Mutating a minibinder against a bacterial MarR family regulator

The target is a bacterial DNA-binding transcriptional regulator of the MarR family.

Target sequence: METIIKTMQSSTPSASVSALEDHVGFWLRFVSNHVSGEFARQVEQRGVSVSDWVAMREMYRHEQSGAAELVSALGMTKGAVSKIVTRLQKKGLVARAPGVVDKRAQHLMLTPAGRALVPELAAIADRNDASCFASLSVAQRQSLMGMMQQIVQDRQLRQVPTE

Starting binder sequence: MSRKERYIRALRILAANFDEEELERLIEEVREADDDGDAEEVLMRFFGYGGPAMMRELFALAQ

Co-folded model of the target and the binder:
Amino acid sequence: METIIKTMQSSTPSASVSALEDHVGFWLRFVSNHVSGEFARQVEQRGVSVSDWVAMREMYRHEQSGAAELVSALGMTKGAVSKIVTRLQKKGLVARAPGVVDKRAQHLMLTPAGRALVPELAAIADRNDASCFASLSVAQRQSLMGMMQQIVQDRQLRQVPTE
Amino acid sequence: MSRKERYIRALRILAANFDEEELERLIEEVREADDDGDAEEVLMRFFGYGGPAMMRELFALAQ
Repeated sequence: METIIKTMQSSTPSASVSALEDHVGFWLRFVSNHVSGEFARQVEQRGVSVSDWVAMREMYRHEQSGAAELVSALGMTKGAVSKIVTRLQKKGLVARAPGVVDKRAQHLMLTPAGRALVPELAAIADRNDASCFASLSVAQRQSLMGMMQQIVQDRQLRQVPTE
Repeated sequence: MSRKERYIRALRILAANFDEEELERLIEEVREADDDGDAEEVLMRFFGYGGPAMMRELFALAQ
């Protein structure tokens, strides 16, 4: 915190163009890319892709998921989601079933193996986050999180169209 | 314009605070993907937790 703020508060002594490193956004992107890359490597060591993880995490929230709802939740095309689901079925992690109300609707559910795997992958995410930010104190991490959450709230960044 | 091309355009819009070599590697991976769905898998891998929200933002930024 202090290093970035101190750097931004000390005036550059010329009218030269500010460096990219003068911007908080540069550092946010740099750190975020590192966190995501480390996570992807660890998830892949467990035999699933990040896309597999995202899909299973969404399905974990429910006993069954509609295919259209999953497509919307992932922000990917129907074709991409279909490939993910098929791959997960071949791995024995996901099953398809007819809907109770509309038998023509495909419903998706985690198998017992898939439902057991999600908490393990979530633990990888937890450890990755702790590791990537280990050089910061608990107080520093809490402050950083709070500031980012405030920006998300103030700018309404969670408002994403579903259609 | 293809969905892949829209993603590439959106990535360049976000480039201002991005390490240039990292951005170019990502764009090349997207370009080399076999189809739009494989390109989306590349992007989802890159953005991790924020993947779904970022996919929506990238597509919106391109159009």

All structures here are computed models of the binder with its target, so every outcome is a prediction, not a measurement.

The first mutant changes L to V at position 14, E to L at position 22 and Y to F at position 49. The result is a large predicted loss, with no reliable bound structure. In the starting design, binder L14 grazes target R29, and E22 lies against target N33. Binder Y49 packs against target F39 and A125 and hydrogen bonds to the A125 backbone. Phenylalanine lacks the hydroxyl for that bond, but any of the three mutations could be responsible.

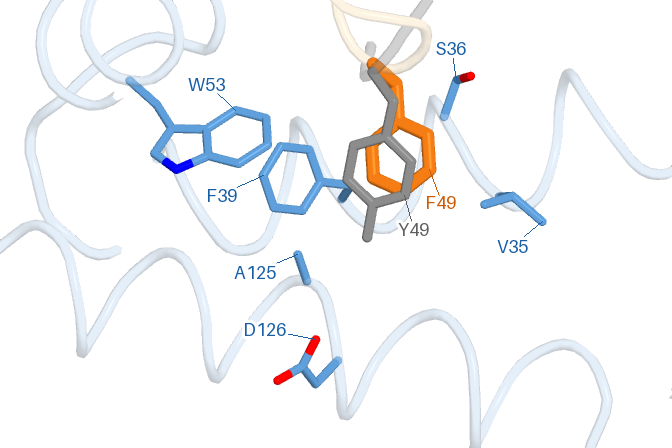
Y to F at position 49 near target F39 and A125, with the old side chain gray, the new one orange and target residues blue. Only one of the repeated predictions is pictured each time, with dashes for its possible hydrogen bonds; the text counts only contacts that most of the models share.

Changing E to D at position 40 and E to S at position 41 is predicted to be strongly deleterious. Both glutamates sit in the binder's third helix. E40 hydrogen bonds to target T77, while E41 hydrogen bonds to target S51 and forms a salt bridge with R87. The shorter replacements probably cannot reach these partners, and serine also gives up the charge.

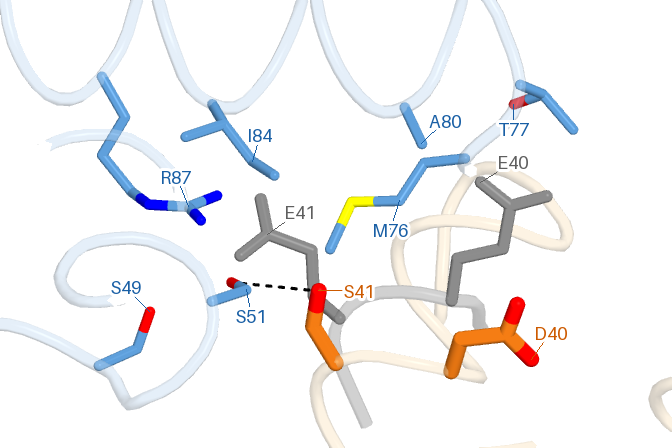
E to D at position 40 and E to S at position 41, with target S51, T77 and R87.

With E to A at position 22 and F to S at position 47, the binder is much less likely to bind, by the model. Alanine trims the side chain that meets target N33. Binder F47 only brushes target S36, so if its loss matters, the reason may lie in the binder's own packing.

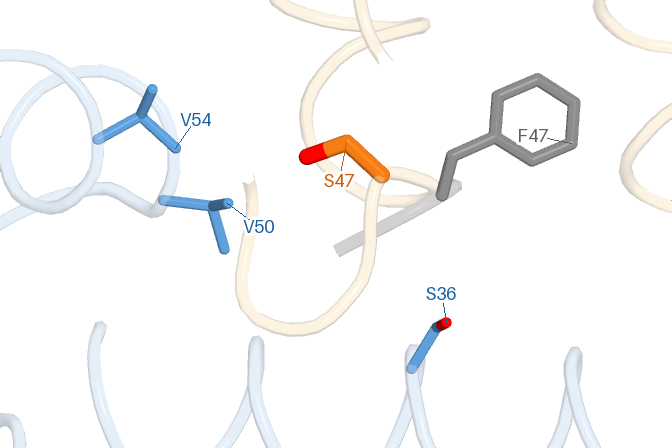
F to S at position 47, with target S36, V50 and V54.

G to N at position 37 gives a predicted gain. The glycine, in the third helix, scarcely reaches target A80. Asparagine packs against target G79 and A80 and hydrogen bonds to the A80 backbone. Binder E40 also gains contact with A80, and R3 gains a hydrogen bond to target T77. These small target residues seem to leave room for a polar side chain to reach the main chain. This mutant becomes the baseline.

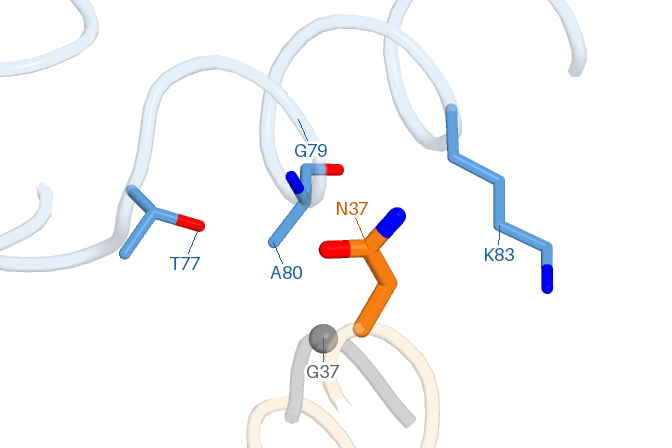
G to N at position 37, with target G79 and A80.

N to D at position 17 together with D to P at position 19 is predicted to be very harmful. The original loop residues make only glancing contact with target R29 and F26, respectively. The mutant has no dependable pose, and those faint contacts do not explain why.

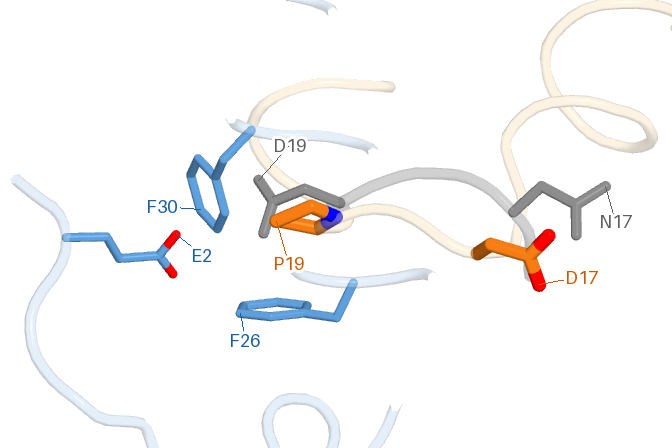
N to D at position 17 and D to P at position 19, overlaid on the baseline pose near target F26 and F30.

A large predicted loss follows F to Y at position 46 and R to L at position 56. Binder F46 rests on target N33, where an added hydroxyl may not fit. Binder R56, in the fourth helix, hydrogen bonds to the backbone of target S72 and A73, which leucine's side chain cannot do. The two effects cannot be separated here.

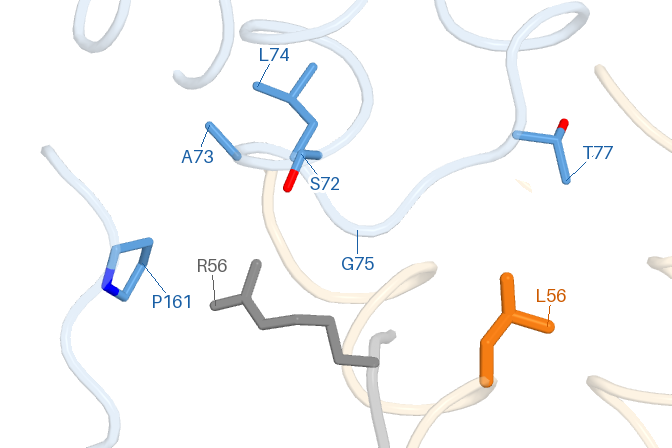
R to L at position 56, overlaid on the baseline pose near target S72 and A73.

The next mutant combines D to T at position 35, G to K at position 48 and M to Q at position 55. By the model, it is far less likely to bind. Threonine removes a salt bridge to target K83, lysine adds bulk near target S36, and glutamine makes the side chain lying on target G75 more polar. Each is a plausible cost.

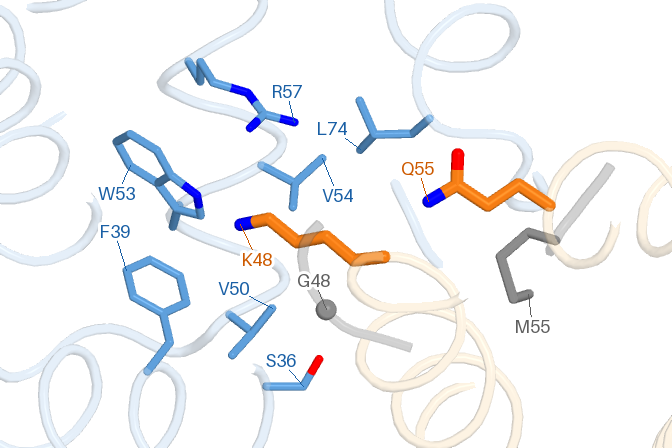
G to K at position 48 and M to Q at position 55, overlaid on the baseline pose near target S36, V54 and L74.

On its own, D to F at position 35 is predicted to be highly deleterious, leaving no credible complex. The aspartate, in a binder loop, pairs with target K83, and an uncharged ring cannot replace that salt bridge. The earlier threonine also lacks the charge, so both results suggest that this position needs an acid.

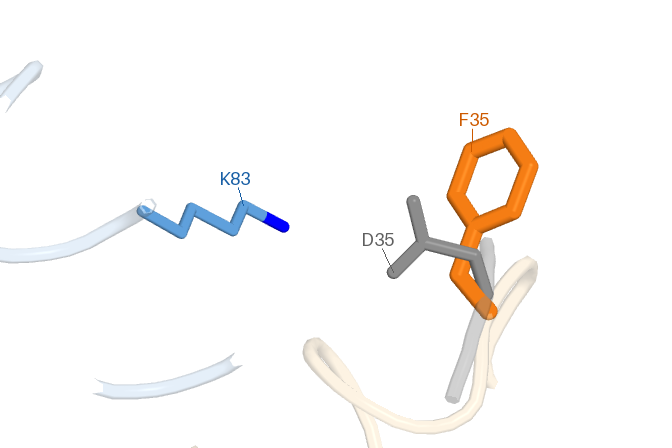
D to F at position 35, with target K83.

G to A at position 48 with R to K at position 56 produces a predicted loss. The alanine lightly touches target V50, V54 and R57, while the lysine gives up arginine's backbone hydrogen bonds and just reaches target V160. Binder R3 loses target T77 and P52 loses target L74, although F59 gains contact with target M76. These scattered changes suggest that the binder sits a little differently.

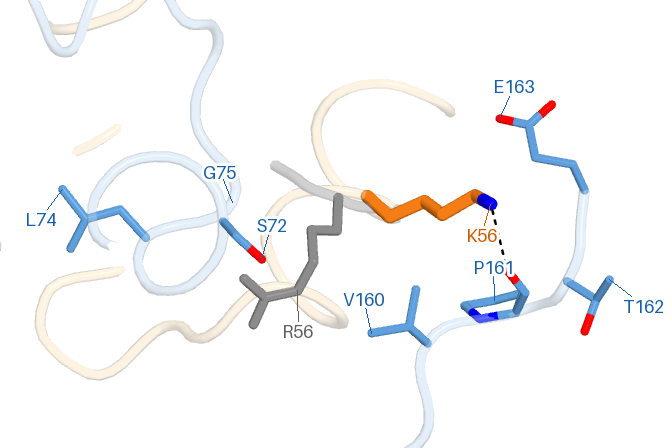
R to K at position 56, with target S72, G75 and V160.

A to L at position 15 and A to P at position 16 are together predicted to be beneficial. Neither loop alanine contacts the target consistently, and afterward only the leucine grazes target R29. Elsewhere, binder Y49, P52 and R56 gain packing on target S36, A73 and G75, respectively, while R56 loses its bond to S72. Direct contacts explain little, though proline may stiffen the loop. Both mutations join the baseline.

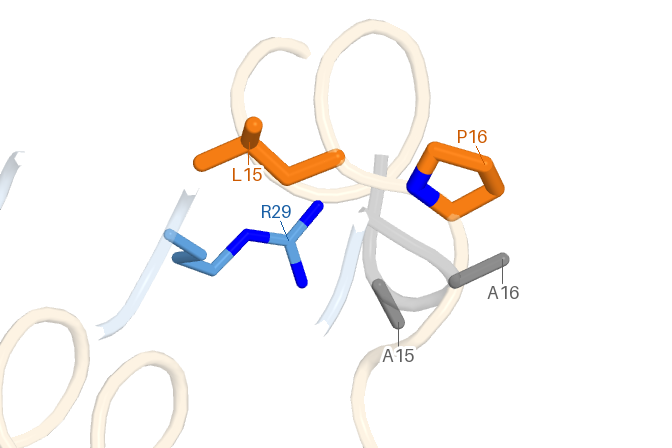
A to L at position 15 and A to P at position 16, with target R29.

Changing L to P at position 15 and R to M at position 56 makes the binder less likely to bind, by the model. Proline loses the light contact with target R29. Methionine still lies against target G75 but cannot bond to the A73 backbone. Binder Y49 also loses its packing on target S36 and F39, and new contacts with target G25 and F26 apparently do not compensate.

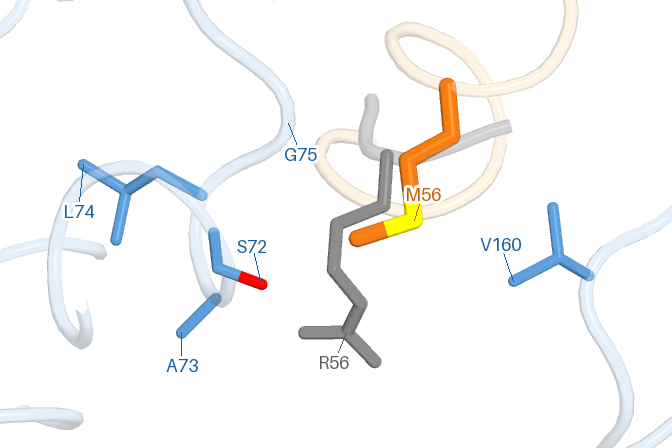
R to M at position 56, with target A73 and G75.

F to E at position 18, D to P at position 19 and E to I at position 22 bring a predicted gain. In the baseline, these positions hardly engage the target. Now binder E18 forms a salt bridge with target R29 and a hydrogen bond with N33. Binder P19 packs against target F26 and F30, and I22 against F30 and N33. The chemistry matches well, with an acid facing arginine and nonpolar side chains covering aromatic rings. No single mutation can take the credit, but the earlier loss involving P19 evidently depended on its context. All three enter the baseline.

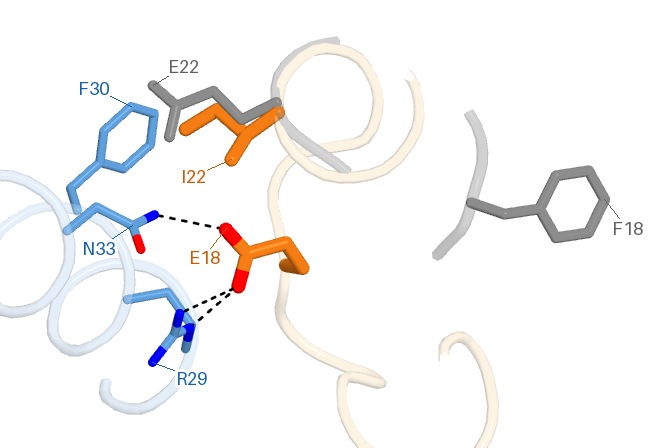
F to E at position 18 and E to I at position 22, with the old binder overlaid on the new pose near target R29, F30 and N33.

D to P at position 34 with R to K at position 45 is predicted to be neutral. Position 34 stays clear of the target. Lysine, like arginine, packs against target A40 and V50 and forms a salt bridge with target E44, so a long, positive side chain appears sufficient. The baseline is unchanged.

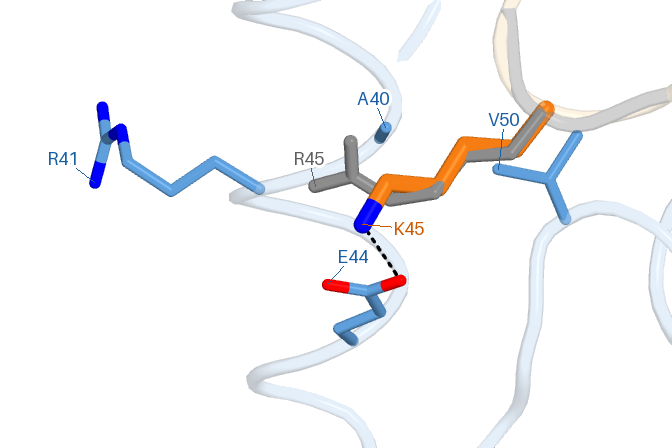
R to K at position 45, with target A40, E44 and V50.

For E to H at position 41 and Y to M at position 49, the predicted loss is large, and the model finds no convincing pose. Histidine lacks the negative charge that pairs with target R87, and methionine removes the ring now lying against target V35 and F39. Either could account for the result.

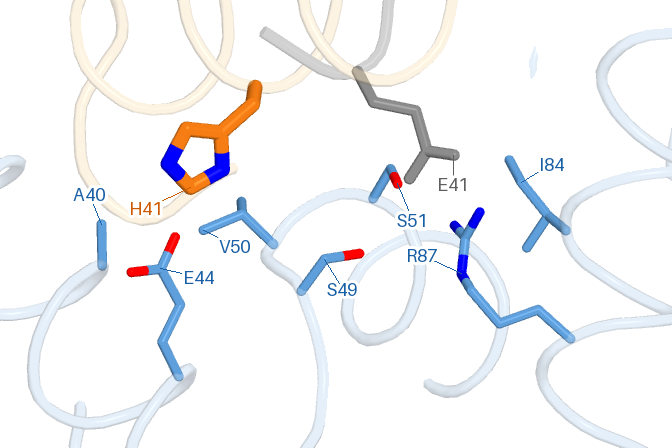
E to H at position 41, with target S51, I84 and R87.

Three adjacent mutations, F to Y at position 47, G to V at position 48 and Y to I at position 49, are predicted to be severely harmful. The new tyrosine makes no lasting target contact, and valine only skims target S36, V50 and V54. Isoleucine loses the packing on target V35 and F39, while binder P52 comes away from target V54 and L74. Two β-branched residues may distort the loop that positions these contacts.

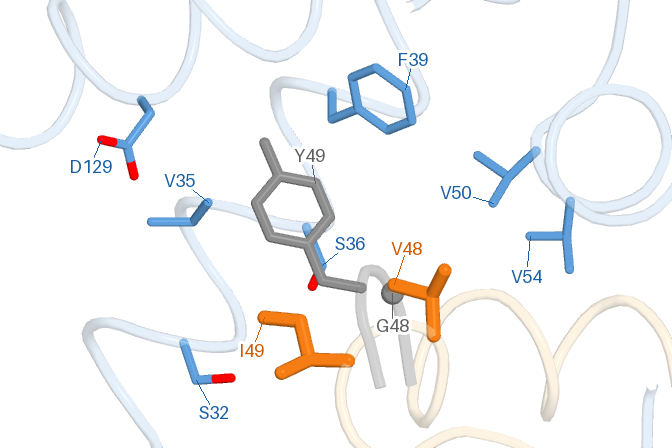
G to V at position 48 and Y to I at position 49, with target V35, S36, F39 and V54.

A mutant with N to L at position 17, E to P at position 41 and R to V at position 56 is much less likely to bind, by the model. It replaces the asparagine lying on target G25 and removes the side chains that bond to target S51, R87, S72 and A73. Proline may also disrupt the third helix.

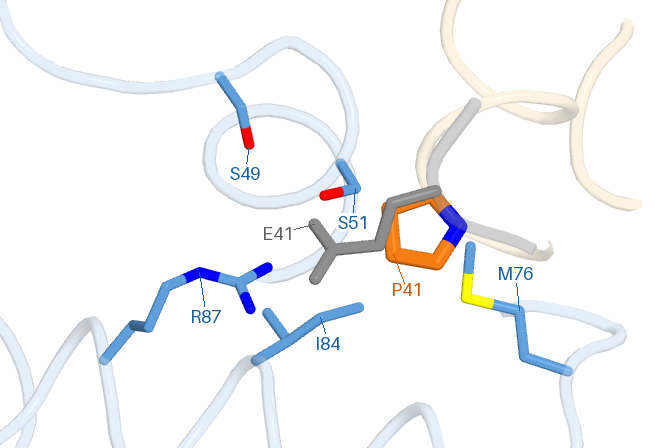
E to P at position 41, with target S51, I84 and R87.

Made alone, R to K at position 56 is predicted to be harmless. Lysine loses the backbone hydrogen bonds to target S72 and A73 and packs against G75 instead, so those bonds appear dispensable. This points to alanine 48 as the likelier cause of the earlier loss with this lysine, although the baseline has changed since then. The baseline keeps arginine.

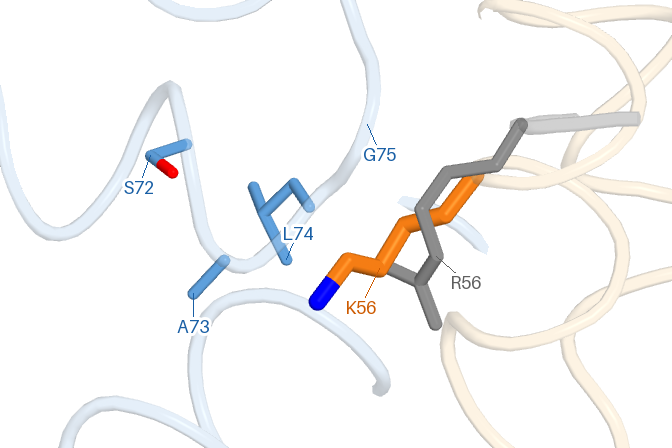
R to K at position 56, with target S72, A73 and G75.

P to I at position 52 and F to V at position 59 leave predicted binding about the same. Isoleucine covers target V54 and L74 as proline does, suggesting that nonpolar contact matters more than proline's ring. Position 59 trades one marginal contact, target T77, for another, G75. Neither mutation is kept.

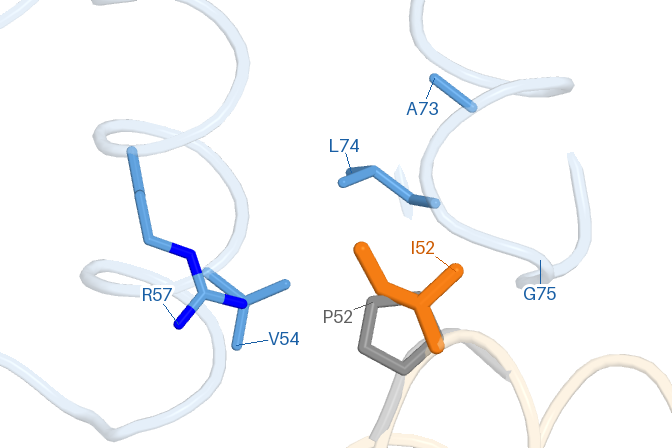
P to I at position 52, with target V54 and L74.

The best design is therefore the current baseline, which is far more likely to bind than the starting design, by the model, and has a confidently predicted interface. It carries L15, P16, E18, P19, I22 and N37.

Final binder sequence: MSRKERYIRALRILLPNEPEEILERLIEEVREADDDNDAEEVLMRFFGYGGPAMMRELFALAQ

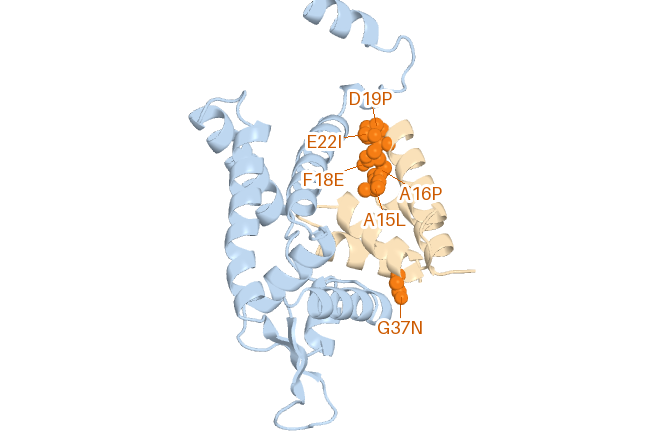
The final complex, with the target pale blue, the binder pale orange and the mutated side chains as orange spheres.

Against this target, the predictions favor complementary charges: acids at binder positions 35 and 38 for target K83, glutamate at 41 for R87 and at 18 for R29, and arginine or lysine at 45 for target E44. They also favor polar side chains that reach the target backbone, with asparagine at 37 for A80 and glutamate at 40 for T77. Nonpolar side chains suit binder positions 19 and 22 over target F26 and F30, and position 52 over V54 and L74. Binder M44, never varied, packs against target V54 and M76, and Y49 supplies a ring beside target F39.

The clearest thing to avoid is losing the acid at position 35. Replacing binder E40, E41, G48 or Y49, or putting an uncharged residue at 56, also consistently accompanies predicted losses, though always alongside other mutations, so those preferences are less certain.